The surface that the nanobody covered on its target, a putative bacterial toxin-antitoxin system toxin component of the PIN family, was mostly helical, with strand and loop residues at its margins. It mixed aromatic and aliphatic side chains with polar and charged ones.

Target sequence: MKIVLDTNVLISSFLGTGNPRKIIDLWKNGEITLCLSREILQEYFKVLQRLSLTGEKELEEIAQLFATGYHTLFVNQPKNIKINLKNQEDIKLFECAFELKADLIVSGDKSVLNVREYFAIKVLSPTQFIDLYQKKLK

Starting nanobody: QVQLQESGGGLVQAGGSLRLSCVASGRTEGEFTDVWFRQAPGKERKFVAAIGLFFTIEAESVKGRFTISRDNAKNTVHLQMNSLKPEDTAVYYCHSTDYDLGPGYWGKGTQVTVSS

Predicted complex (target, then binder):
Amino acid sequence: MKIVLDTNVLISSFLGTGNPRKIIDLWKNGEITLCLSREILQEYFKVLQRLSLTGEKELEEIAQLFATGYHTLFVNQPKNIKINLKNQEDIKLFECAFELKADLIVSGDKSVLNVREYFAIKVLSPTQFIDLYQKKLK
Amino acid sequence: QVQLQESGGGLVQAGGSLRLSCVASGRTEGEFTDVWFRQAPGKERKFVAAIGLFFTIEAESVKGRFTISRDNAKNTVHLQMNSLKPEDTAVYYCHSTDYDLGPGYWGKGTQVTVSS
Repeated sequence: MKIVLDTNVLISSFLGTGNPRKIIDLWKNGEITLCLSREILQEYFKVLQRLSLTGEKELEEIAQLFATGYHTLFVNQPKNIKINLKNQEDIKLFECAFELKADLIVSGDKSVLNVREYFAIKVLSPTQFIDLYQKKLK
Repeated sequence: QVQLQESGGGLVQAGGSLRLSCVASGRTEGEFTDVWFRQAPGKERKFVAAIGLFFTIEAESVKGRFTISRDNAKNTVHLQMNSLKPEDTAVYYCHSTDYDLGPGYWGKGTQVTVSS
């Protein structure tokens, strides 16, 4: 299963043990593949660098997994797409997902979630993703 | 094919300094993320520091003592190690990844031994 993960979900995974954290744990276990573009990956490392000041042990593990390309698909500069979004900074999620043919975009942001679907790519919240993933394990 | 060669290891007294270098050969243009790892005898390989185009991250255990840097003109990444402690004793490995080119590459390692 190939997903694009909004940076806000990555941030939330460090702040608690809820569904954002469960998604990161699935990736660490090799259960899902992250789709990244250069812009998304740079945003991830900026977040990880800021959070490294907090001394979180798990942050070191996550940083090295991203730094070594663990279980990821990558496109440097995906083709531009036409999509109507309130926040233009969120277009990169859809551009990455479309270029790499991701199955899902996972975001907690209402403006991203309101798209619901872009071609074959569904937009899910972290809770919706975990419910979907756990249902398939049955 | 990219090949990585570490150097600068050796024996040093506690409180001393070493500068490790990792030279990449066969590396074409691209955006590389370079990482130092270390492995003490009988332990798992552990993250030390990473550097990319717009970031550096050091492990908590080495912050303030170790500094990662990169000379792109020479395809070389460095690890400046100051205030060395016996617990820093390990084989130090460099790793380099270009996301555009597929899986990353490992060096063969360089031994660092810190005596009390």

Residues were numbered sequentially along each chain, without an antibody numbering scheme. All structures and outcomes were computed, not measured, and each design was judged at its modelled interface. Every variant was built on and compared with the best design so far, called the reference.

## Variant 1: F55Y/I57V

The CDR2 edits F55Y/I57V were predicted to diminish binding. In the starting design, F55 lay against the target's F45, and I57 against its Q49 and A63. The variant could not be placed reliably, so the effects of the added hydroxyl and the shortened side chain remained unresolved.

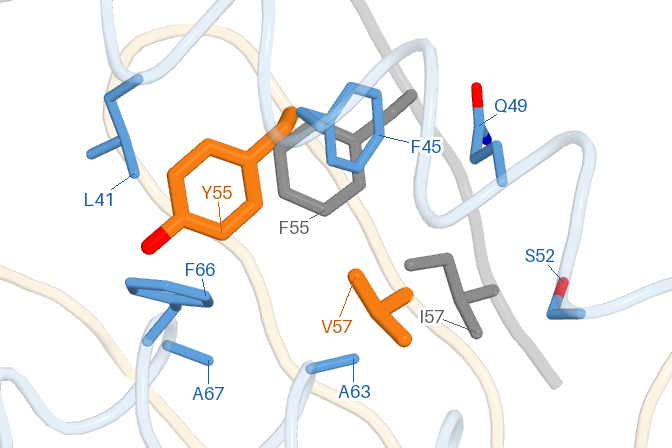
F55Y/I57V near target F45, Q49 and A63, with old side chains gray, new ones orange and target residues blue. These views use one predicted model apiece and draw its polar contacts as dashes; the description keeps to bonds found in a majority of the models.

## Variant 2: E31I/T33V

E31I/T33V, in CDR1, was superior by the score and became the reference. I31 gave up the glutamate's salt bridge to target R38, but still touched that residue and also reached F74. V33, with a methyl replacing threonine's hydroxyl, kept target A67 and added F45. Nonpolar contact with two aromatic rings may have outweighed the lost charge pair.

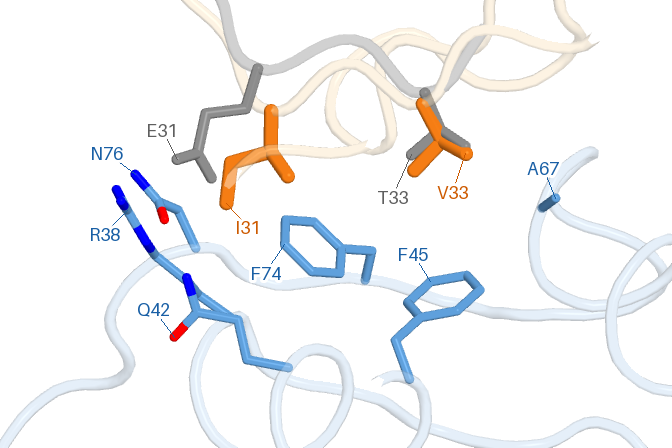
E31I/T33V beside target R38, F45, A67 and F74.

## Variant 3: I31Y/Y99K

With I31Y/Y99K, predicted binding diminished sharply. In the reference, CDR3's Y99 nestled against target L41, G69 and F74 and hydrogen-bonded to the backbone of F66. No dependable pose emerged for the variant. A lysine charge would plausibly suit this nonpolar patch poorly, though the bulkier residue at 31 could also have contributed.

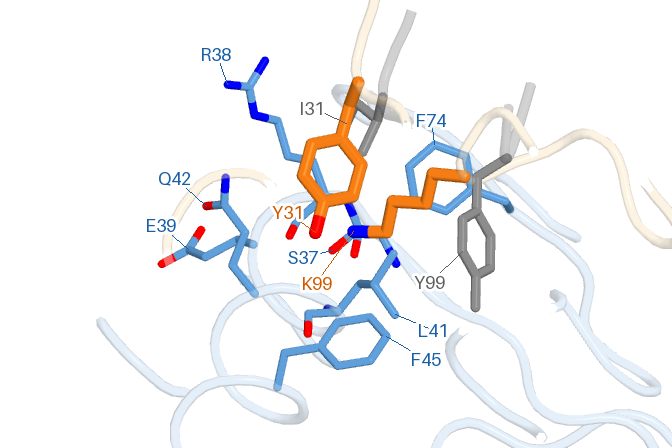
I31Y/Y99K laid onto the reference pose, near target R38, L41 and F74.

## Variant 4: I31L/I57V

I31L/I57V proved inferior by the score. The edits reshaped the side chain facing target R38 and F74 and trimmed the one spanning L48, Q49 and A63, leaving the binding mode uncertain. Both variants containing I57V had lost ground, hinting that isoleucine's extra carbon mattered, although the edit was never made alone.

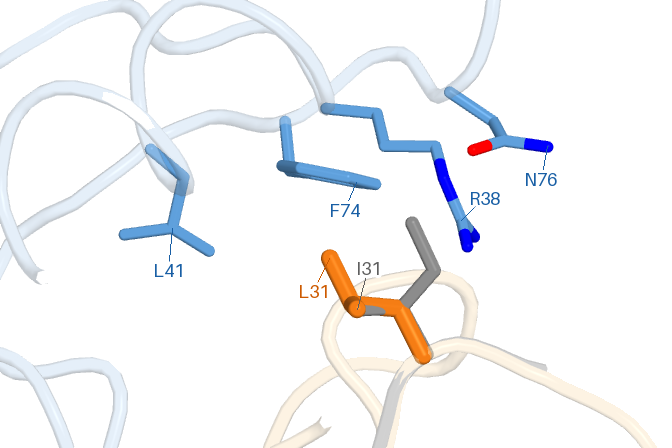
I31L beside target R38, F74 and N76.

## Variant 5: F54V/T97I

A large drop in predicted binding followed F54V/T97I. CDR2's F54 had touched target Q42, while CDR3's T97 had rested on T68 and hydrogen-bonded to the backbone of A67. Isoleucine has no hydroxyl to offer such a bond, a possible explanation that the unreliable model could not confirm.

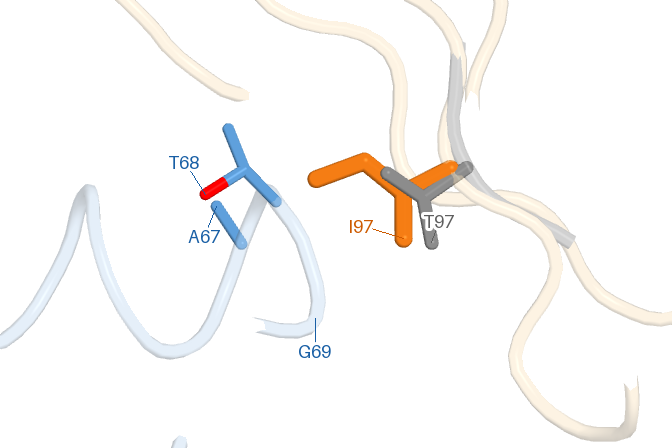
T97I laid onto the reference pose, near target A67, T68 and G69.

## Variant 6: I31V/V33L

By the score, I31V/V33L was far inferior, and its placement was doubtful. Valine may have reached less well toward target F74, or leucine may have fitted poorly where V33 met F45 and A67. Keeping both CDR1 positions hydrophobic was evidently not enough.

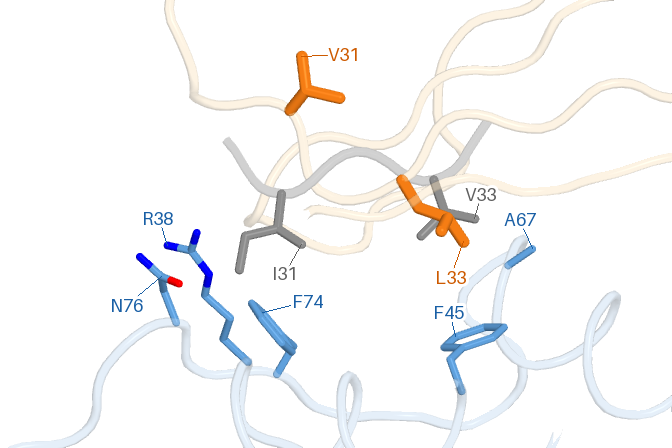
I31V/V33L near target R38, F45, A67 and F74.

## Variant 7: F55S/I57N

F55S/I57N was predicted to diminish binding greatly. Between them, the binder's F55 and I57 had covered target F45, L48, Q49 and A63. Small polar replacements probably left this largely nonpolar surface poorly covered, although no trustworthy complex was obtained.

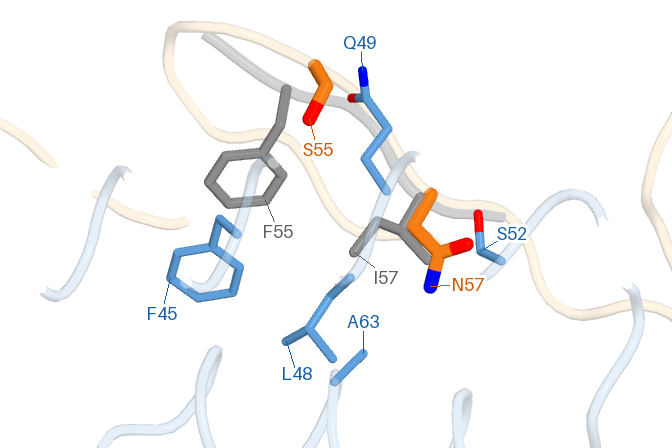
F55S/I57N laid onto the reference pose, near target F45, L48, Q49 and A63.

## Variant 8: I31R/F54K

The pair I31R/F54K was also much inferior by the score. It replaced the hydrophobic partners of target R38, F74 and Q42 with positively charged side chains. Repulsion between the new arginine and target R38 was a reasonable suspect, but the pose was too uncertain to show it.

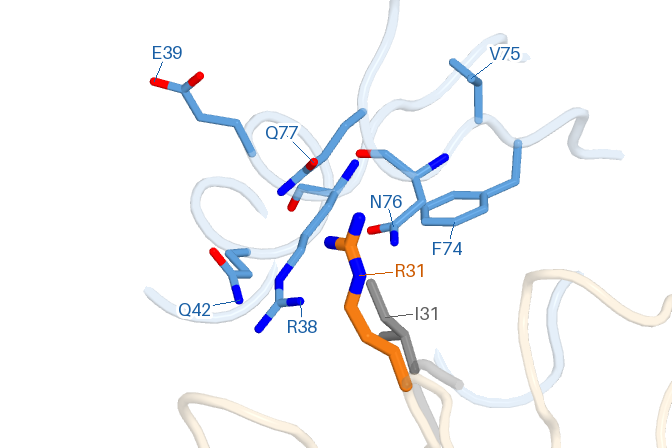
I31R laid onto the reference pose, near target R38, Q42 and F74.

## Variant 9: G52L/F55Y

G52L/F55Y, in CDR2, was predicted to boost binding greatly and became the reference. Glycine had made no stable contact, whereas L52 met target L41, Q42 and F45, apparently filling vacant space. Y55 retained F45 and Q49 and extended to K46.

Elsewhere, the binder's I57 gained target F45, T56 added a hydrogen bond to Q49 and framework F37 gained Q64, while F54 left Q42. The new leucine offered the simplest explanation, but neither edit was isolated. F55Y, part of the weaker first variant, was at least compatible with a gain.

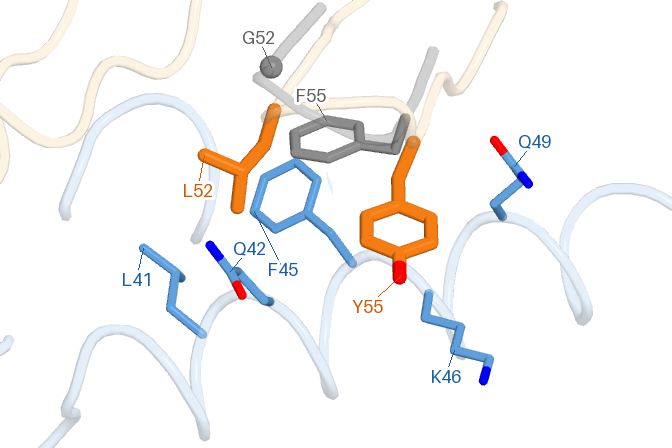
G52L/F55Y against target L41, Q42, F45, K46 and Q49.

## Variant 10: F54T/Y99F

F54T/Y99F left predicted binding essentially unchanged, and the reference was kept. Position 54 only grazed target Q49 with either side chain. F99 held on to target L41, G69 and F74, but lost L36 and the hydrogen bond to F66's backbone. The ring therefore seemed more important than the hydroxyl.

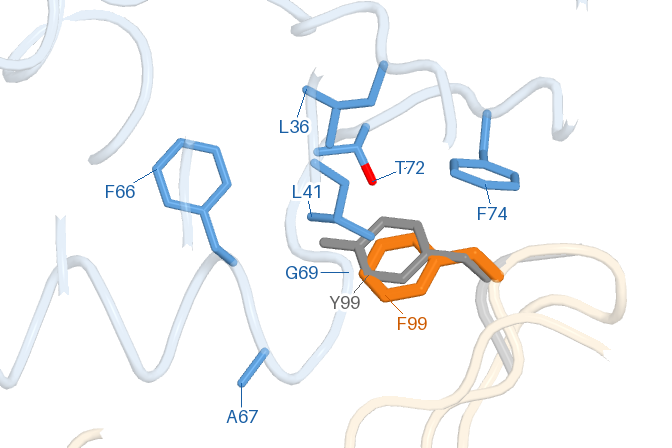
Y99F among target L36, L41, F66, G69 and F74.

## Variant 11: V33F/L52F

V33F/L52F was inferior by the score. F33 added target L41 to valine's contacts, and F52 touched the same residues as leucine. Neighbouring binder residues gained contacts too, although T56 lost a hydrogen bond to target Q49. The contacts did not clearly explain the decline; two new rings may have crowded each other around target L41 and F45.

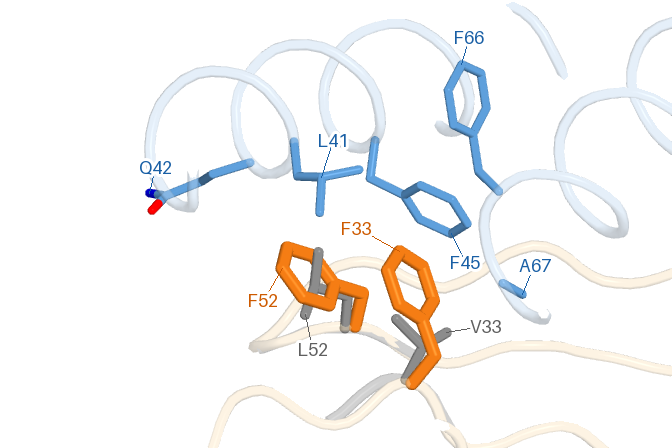
V33F/L52F near target L41, Q42, F45 and A67.

## Variant 12: L52Y/I57P

Predicted binding diminished with L52Y/I57P. Y52 preserved the contacts with target L41, Q42 and F45, while P57 kept F45 and L48 but exchanged A63 for Q49. Proline's backbone constraint or an awkwardly placed tyrosine hydroxyl might have been responsible; the contacts did not settle it.

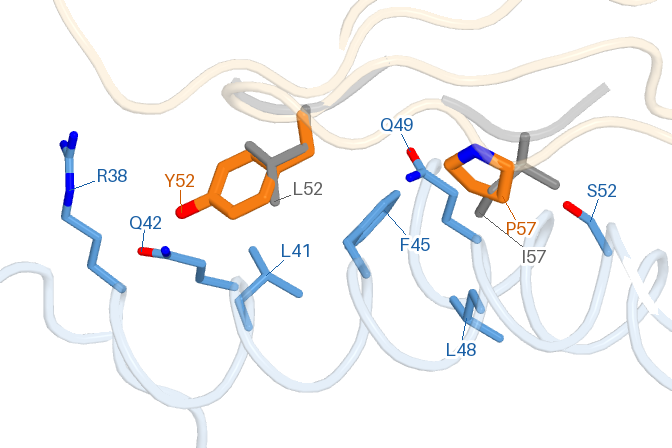
L52Y/I57P beside target L41, Q42, F45, L48 and Q49.

## Variant 13: Y55T/I57Q

Y55T/I57Q came out far inferior by the score. T55 still touched target F45, K46 and Q49, though presumably over less area than a ring. Q57 formed a hydrogen bond to the backbone of Q49 but lost F45. The new bond apparently could not repay the thinner nonpolar cover.

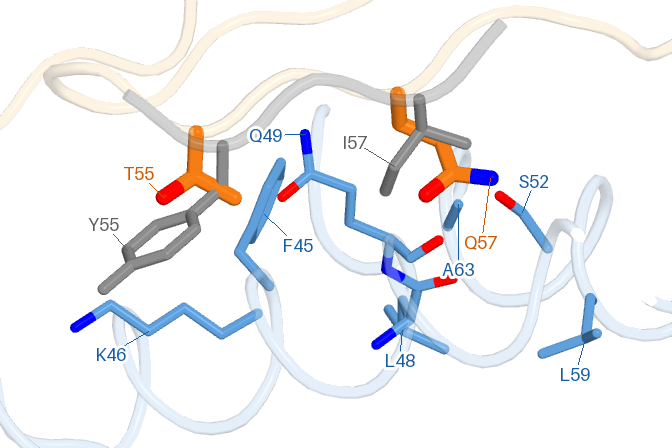
Y55T/I57Q near target F45, K46, L48, Q49 and A63.

## Variant 14: L52F/G104Q

L52F/G104Q was predicted to boost binding and was carried forward. F52 kept target L41, Q42 and F45. In CDR3, where glycine had made no lasting contact, Q104 leaned on target T68 and hydrogen-bonded to its backbone. The binder's L53 gained target Q42 and Y99 gained F66, while D100 left F74 and T56 lost a hydrogen bond to Q49.

Because L52F had also appeared in variant 11, the opposite outcomes suggested a cost from V33F, a benefit from G104Q, or both.

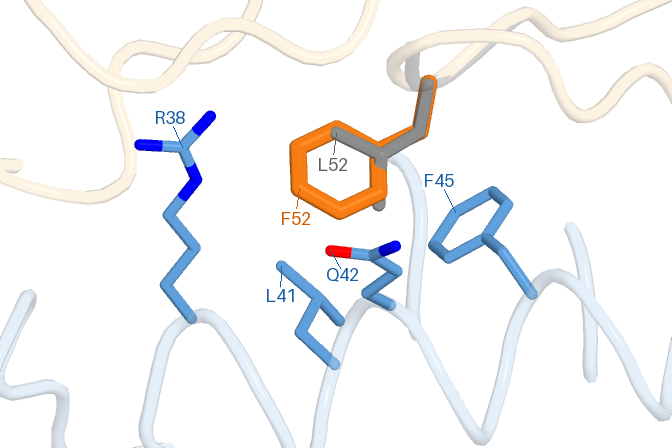
L52F against target L41, Q42 and F45.

## Variant 15: F52V/Y55L

F52V/Y55L diminished predicted binding severely. V52 retained only target F45, losing L41 and Q42, and L55 no longer reached Q49. The smaller side chains probably covered too little of this helix, despite new contacts from the binder's L53 and I57.

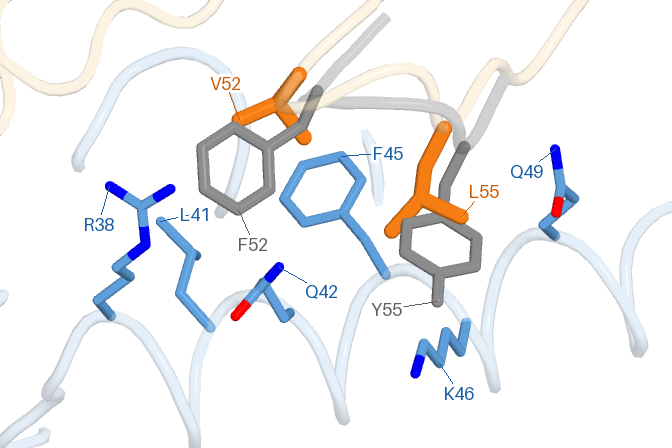
F52V/Y55L near target L41, Q42, F45, K46 and Q49.

## The resulting design

Variant 14 was the best overall. It carried E31I/T33V/G52F/F55Y/G104Q, had a confidently modelled interface and was far superior to the start by the score.

Final nanobody: QVQLQESGGGLVQAGGSLRLSCVASGRTEGIFVDVWFRQAPGKERKFVAAIFLFYTIEAESVKGRFTISRDNAKNTVHLQMNSLKPEDTAVYYCHSTDYDLGPQYWGKGTQVTVSS

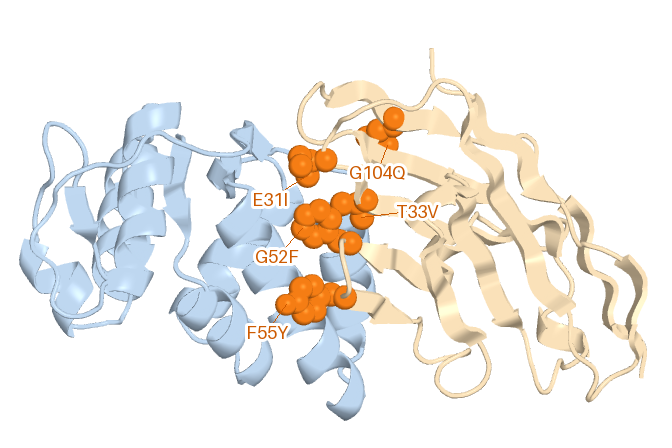
The final complex, with the target pale blue, the binder pale orange and side chains that differ from the start as orange spheres.

The predictions favored hydrophobic cover around target F45, supplied by the binder's V33, a large residue at 52 (leucine or phenylalanine), an aromatic at 55 and I57. Near target F74, they favored I31 and an aromatic ring at 99, whose hydroxyl appeared dispensable. Polar side chains fitted where they could reach target backbone, as T97 did at A67 and Q104 at T68. Framework F37 and F47 lay against target Q64 but were never varied, and position 54 seemed tolerant once 52 was filled.

Although every edit was tested in a pair, the predictions argued against small or polar replacements at 55 and 57, valine at 52, enlarging 33, removing the hydroxyl at 97, and positive charge at 31 or 99.